Designing a minibinder against the glucose-specific EIIA component

The starting design was an 80-residue minibinder with three helices, set against the glucose-specific EIIA component of the phosphotransferase system from Gammaproteobacteria. All structures and binding outcomes described here were computed rather than measured, and they may be mistaken.

Target sequence: MPTEKAKPKLKLATLTVNAPISGEAILLTEHHCPLISHQLLGHGIAIRPVGSRVTAPCRAIVKHIAPTGHHLTLLTEHNVVIDIYIGDNAISTHGVGFTVKVVSGQQVIQGQELINLDLLKLKQSLPSVDVAVLISKGALKLTPLLGTKRAGEDPLLQLIVKKSDT

Starting binder sequence: MFKPIFFKDQLSKKQEKKLEKHLEKKIDERYPDDKPQSKRAKKILKKFFKRYKKAKKQKNIDAIAEFSNYLVQAYEILKI

In silico complex, binder last:
């Protein structure tokens, strides 16, 4: 008689979100844009960038990327949704200063370049170049990891998420 | 669908009400399982509309442009 399998319990997993751009990780409440710093758009962390390469913070599918390149949405494992907003009022550049390297629907691996920035031009034309990394769905707990970050290498957020059985 | 015009024309009071109601619905859709966050987000949105209305009453051109821009940004972000 085969042993009766216990019904699997839903389990938690840890998801590491790496820094998408090199810079200084700061509290989201310190972001220059009031929509972001007041957390109207949700929870996460901000980065004051020094680098020009925006990289995938983990393995993901590009769910959406704005034609202007200032906003993208990633769908990661365990159905976690990450939104990356680059700069304050960056839609006003009409894409100037952003070079988009990916398309909606594309699979990306951790550290893959998504967008290249003309950071100096953006600093001259925007109120701020602060980057926001928001966890829009799927995080049960979010732990921000502040300080100096290297794009694609250093952890930015540690998430507790509901593990996907599939 | 409401299409706000910023930096050229100010929103009318009717347009403000329509935009605020539309964005509140989008906030509810963004946080369907987090009612406290939805309520906080709506409260923040109301503060931005209050500042925009105050700027219009005072004819403060810089504040009108500033808060108009934040409302446009909120609209663009939340429509997704």

The binder sat over the target's P34 to H43, a short helix running into a loop. R30, on the binder's first helix, and the adjacent loop residue Y31 made hydrogen bonds to that loop's backbone. On the second helix, Q37 bonded to target Q39 and H43, while A41, I44 and F48 covered target L40, H38, P34 and L35. The third helix laid Y70, A74, I77 and L78 against target P34, L35, L41 and Y85, and placed Q73 and E76 by target N89 and I91. The binder's last residue, I80, reached target H64.

Each step was compared with the working design, meaning the best one up to that point.

1. Changing R to K at position 30, Y to F at position 31 and I to V at position 44 gave a variant that scored above the starting design. R30 had bonded to the backbone of target L41, whereas K30 formed a salt bridge with target D83 and a hydrogen bond to target Y85. F31 gave up the tyrosine's backbone bonds and lay against target L41, G42 and S136. V44 kept the contacts with target H38 and L40. The new charge pair is a plausible source of the gain, though no substitution was tested alone. All three were carried forward.

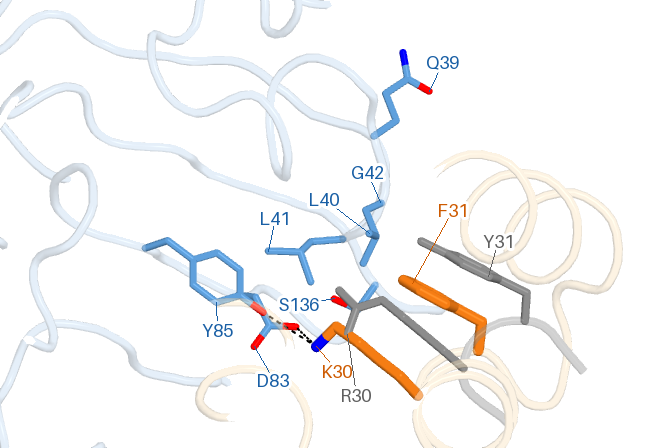
Y to F at position 31 and R to K at position 30 near target L41, G42, D83, Y85 and S136, with old side chains gray, new ones orange and target residues blue. Throughout, dashed lines are the polar contacts of just the one model drawn; the discussion ignores those that don't recur across predictions.

2. The substitution N to I at position 69 scored far below the working design. N69, on the third helix, had only grazed target N89, and the variant had no reliable predicted placement. Isoleucine may be a poor neighbor for that polar side chain, but so faint a contact does not explain so large a drop.

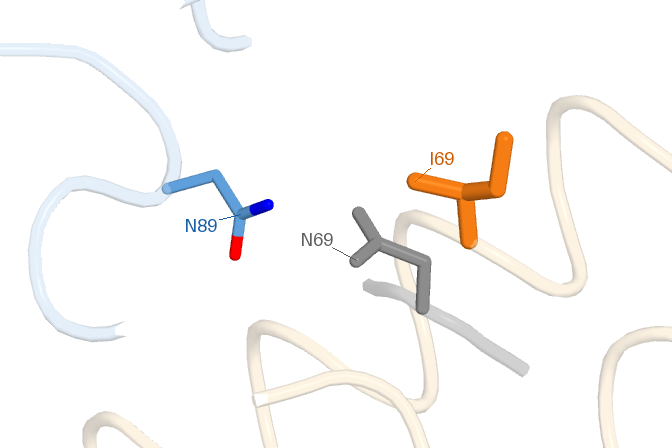
N to I at position 69, with target N89.

3. Together, K to E at position 3, A to L at position 41 and L to W at position 45 scored far below the working design. No convincing complex was predicted. Binder A41 and L45 had both rested on target L40, so enlarging both may have crowded it. The charge reversal at position 3, in a loop that skimmed target N89 and S92, could also have contributed.

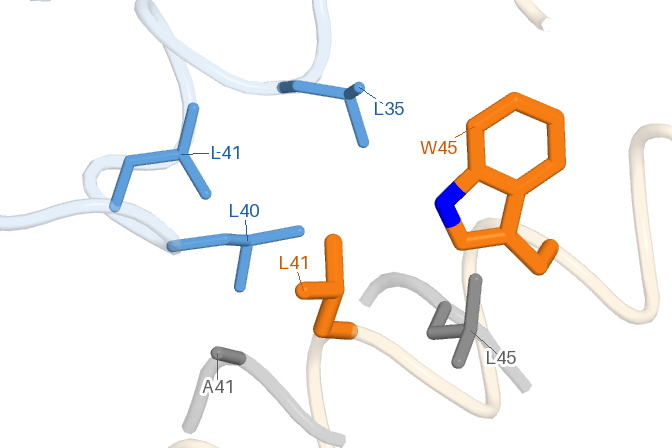
A to L at position 41 and L to W at position 45, with target L35, L40 and L41.

4. With I to A at position 77, the variant scored above the working design. This third-helix residue touched target L41 and Y85 both before and after, so a methyl group was enough to keep those contacts. Elsewhere, binder K30 gained a contact with target S136, and binder F2 lost one with target S92. The smaller side chain probably let the helix settle more comfortably. A77 joined the working design.

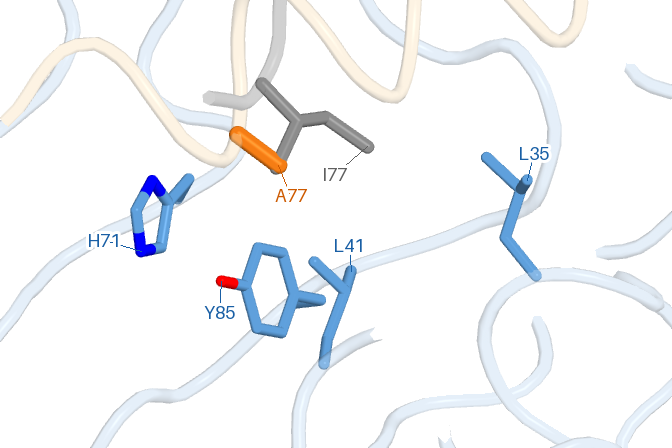
I to A at position 77, with target L35, L41, H71 and Y85.

5. A variant combining F to W at position 31, Q to N at position 37 and F to M at position 48 scored below the working design. W31 added a hydrogen bond to the backbone of target S136. The shorter N37 bonded to target H43 in place of the Q39 backbone, and M48 kept target L35 but lost P34. Binder N69 gained a bond to target N89, while binder K30, R40 and L45 each lost a contact. The new bonds apparently did not make up for the losses, most of which lay along the second helix.

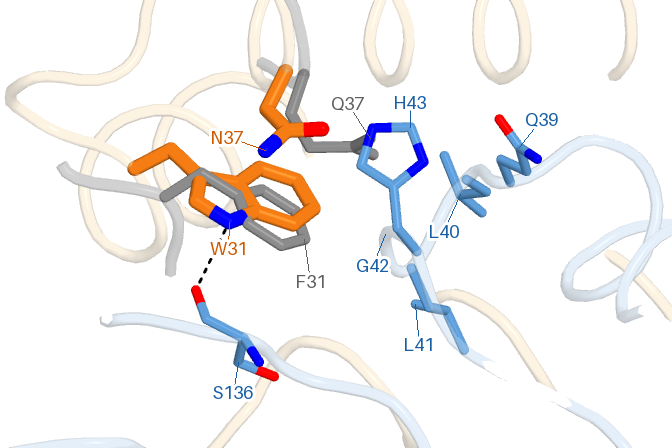
F to W at position 31 and Q to N at position 37, with target Q39, L41, G42, H43 and S136.

6. Replacing F with Q at position 31, Q with L at position 37 and R with E at position 40 scored far below the working design. The variant could not be placed with confidence. It had lost the ring that covered target L41 and G42, along with the two binder side chains that bonded to target Q39. Leucine's side chain cannot form such bonds, and glutamate reversed a charge, so any of the three could have mattered.

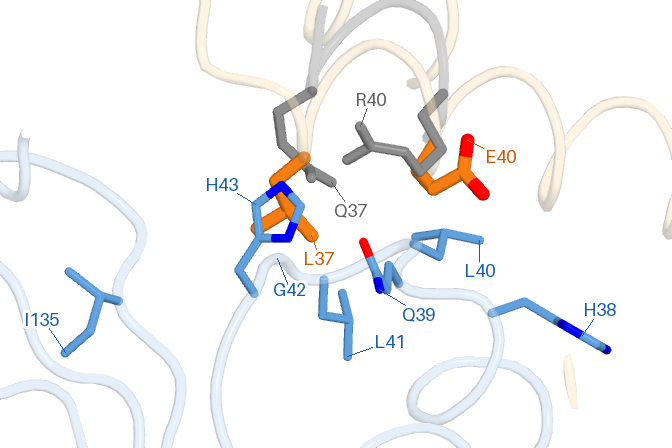
Q to L at position 37 and R to E at position 40, overlaid on the working design's pose, with target Q39, G42 and H43.

7. Next came R to K at position 40, Y to F at position 70 and L to I at position 78, which scored far below the working design. The original residues had contacted target Q39, P34 and L41, respectively. Each substitution was chemically mild, yet no dependable pose emerged. Isoleucine branches closer to the backbone than leucine and may have fitted badly against target L41, but the contacts do not identify a cause.

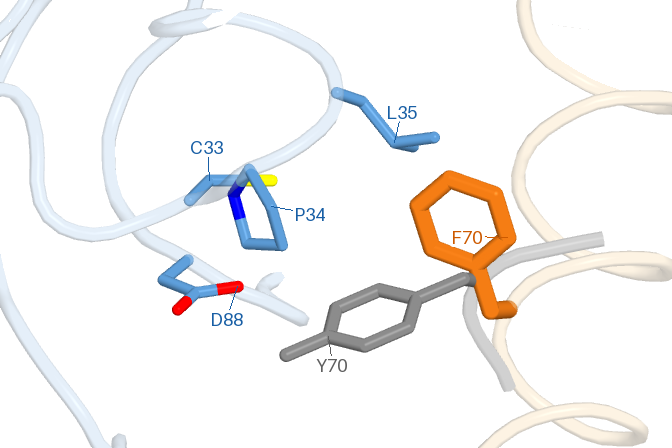
Y to F at position 70, overlaid on the working design's pose, with target C33, P34, L35 and D88.

8. On its own, Q to H at position 73 scored below the working design. Q73, on the third helix, had bonded to the backbone of target N89. H73 still touched that residue but bonded to its side chain instead. This suggests that flexible glutamine reached a more useful partner than the rigid ring could.

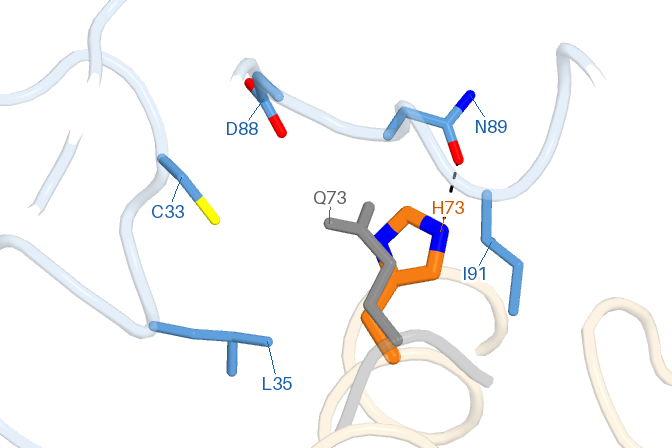
Q to H at position 73, with target L35, D88, N89 and I91.

9. The set F to V at position 31, D to S at position 33 and L to I at position 78 scored far below the working design. Its position on the target was uncertain. Valine offers much less surface than the ring that had spanned target L41, G42 and S136, and binder D33 had been a negative charge just within reach of target K137. Loss of that ring also featured in step 6, and I78 in step 7, making both suspect without isolating either.

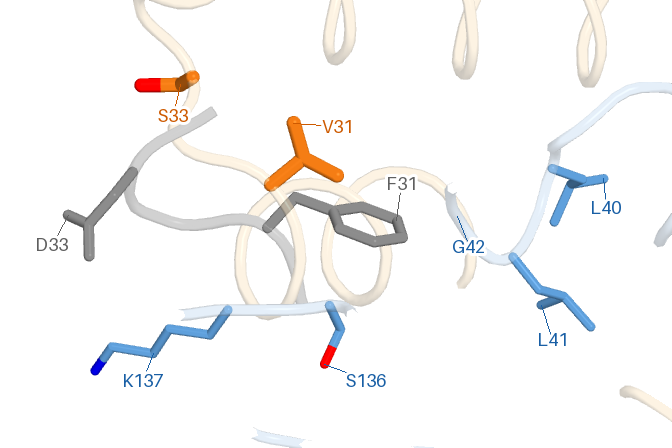
F to V at position 31 and D to S at position 33, overlaid on the working design's pose, with target L41, G42, S136 and K137.

10. Introducing V to I at position 44, E to D at position 76 and I to V at position 80 scored about level with the working design. I44 touched target H38 and L40, as valine had. D76 stayed on target I91 and added a bond to target H70, while V80 firmed up a marginal contact with target H64. These and a couple of other added contacts brought no clear predicted benefit, and the substitutions were not kept.

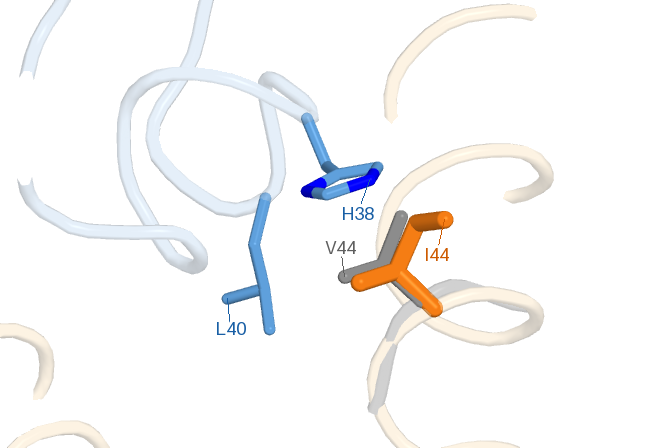
V to I at position 44, with target H38 and L40.

11. After F to K at position 7, the variant scored much the same as the working design. Neither side chain made lasting contact with the target from this loop, which probably explains why such a large chemical change mattered so little. F7 stayed.

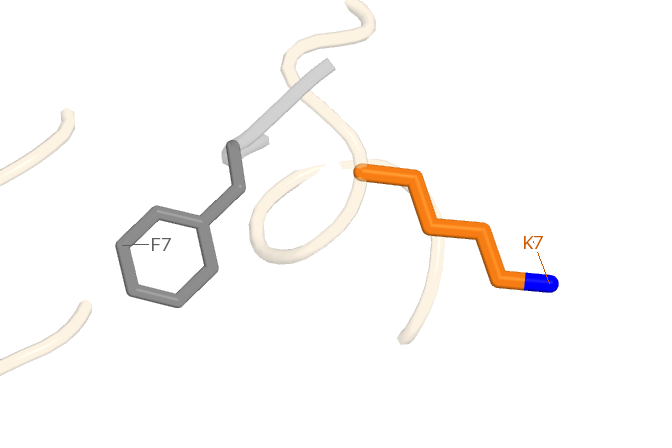
F to K at position 7, with no target residue close enough to be drawn.

12. The combination of H to Y at position 22, V to T at position 44 and Y to T at position 70 scored below the working design. Position 22, on the first helix, stayed clear of the target. T44 kept valine's contacts and added a bond to the backbone of target H38. T70, however, lost the tyrosine's contact with target P34 and only brushed target L35. Aromatic rings stack well on proline, making that loss the likeliest cause.

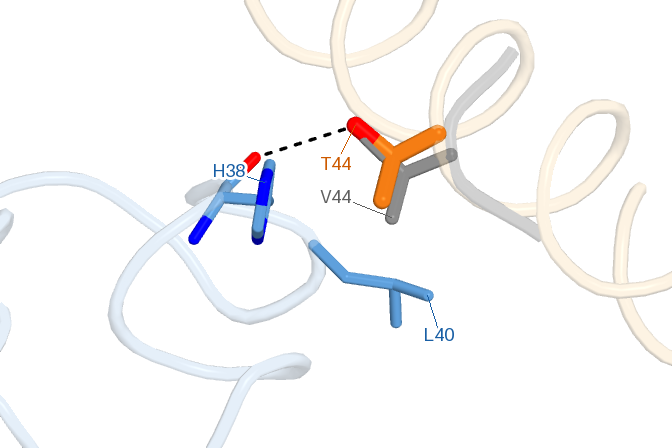
V to T at position 44, with target H38 and L40.

13. Taken together, R to L at position 40, A to S at position 41 and I to V at position 80 scored above the working design. Binder L40 still lay against target Q39, though without arginine's hydrogen bond. S41 stayed on target L40, and its small hydroxyl group bonded to the backbone of target Q39 and L40. V80 settled on target H64, and binder N69 gained a bond to target N89. Since V80 had appeared in step 10 without a net gain, the second-helix pair seems the likelier source. All three were carried forward.

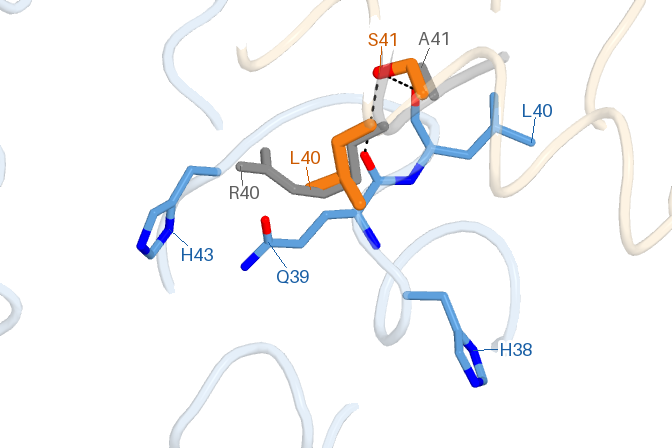
A to S at position 41 and R to L at position 40, with target H38, Q39, L40 and H43.

14. Making F to N at position 6, Q to P at position 10 and K to M at position 47 scored roughly on a par with the working design. The two loop positions had no persistent target contact before or after. M47, on the second helix, newly touched target H38, and binder Q73 touched target L35, but these additions seemed to count for little. None of the substitutions was retained.

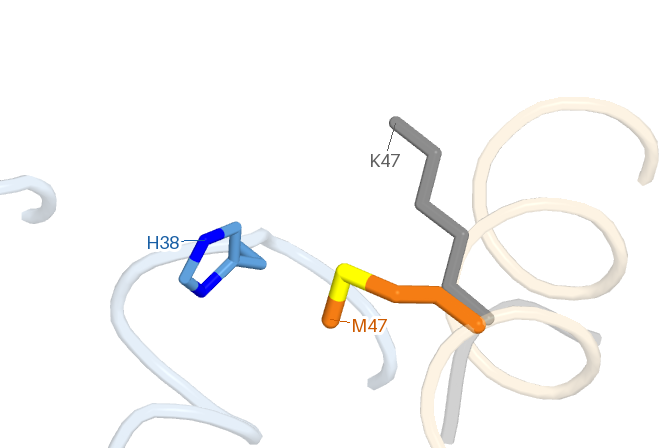
K to M at position 47, with target H38.

15. Alone, Y to T at position 70 scored below the working design. The binder adopted a different pose, with T70 against target L41 where Y70 had covered target P34. This supported the reading of step 12 and suggested that the ring helped hold the third helix in place.

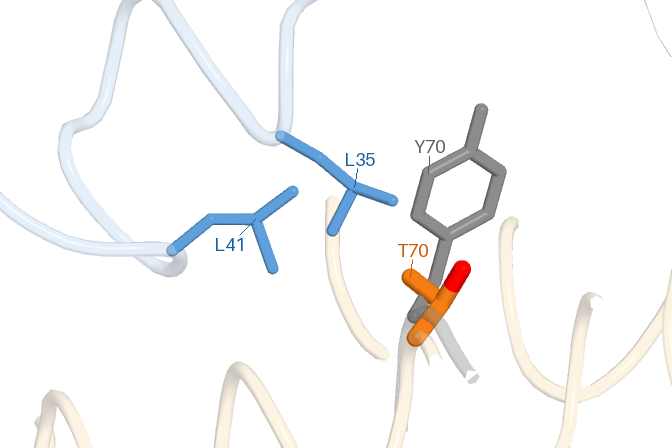
Y to T at position 70, with the old binder overlaid on the new pose and target L35 and L41 drawn.

The best design overall came from step 13 and carried the seven substitutions of steps 1, 4 and 13. It scored far above the starting design, and its interface was predicted with confidence.

Final binder sequence: MFKPIFFKDQLSKKQEKKLEKHLEKKIDEKFPDDKPQSKLSKKVLKKFFKRYKKAKKQKNIDAIAEFSNYLVQAYEALKV

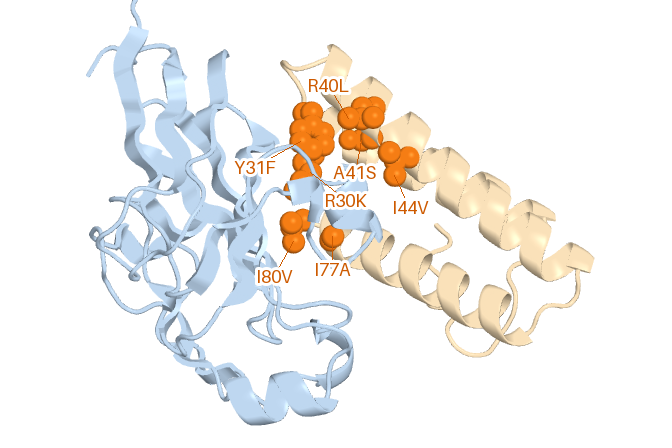
The whole final complex, with the target pale blue, the binder pale orange and side chains that differ from the start as orange spheres.

The predictions favored a binder that covered the target's P34, L35, L40 and L41 with closely fitting, largely nonpolar side chains. That meant aromatic rings at binder positions 31, 48 and 70, valine or isoleucine at 44, leucine at 45 and 78, and alanine at 74 and 77. Around this patch, the favored design had K30 paired with target D83, Q37 and a small S41 bonding to the target's loop backbone, and N69 and Q73 bonding to target N89, with Q73 also reaching D88. Binder L40, E76 and V80 completed the edges.

Single substitutions gave the firmest evidence, with the predictions disfavoring isoleucine at 69 or 77, threonine at 70 and histidine at 73. Less certainly, because these were tested only in groups, they argued against added bulk at 41 and 45, losing the ring at 31 or 48, and isoleucine at 78.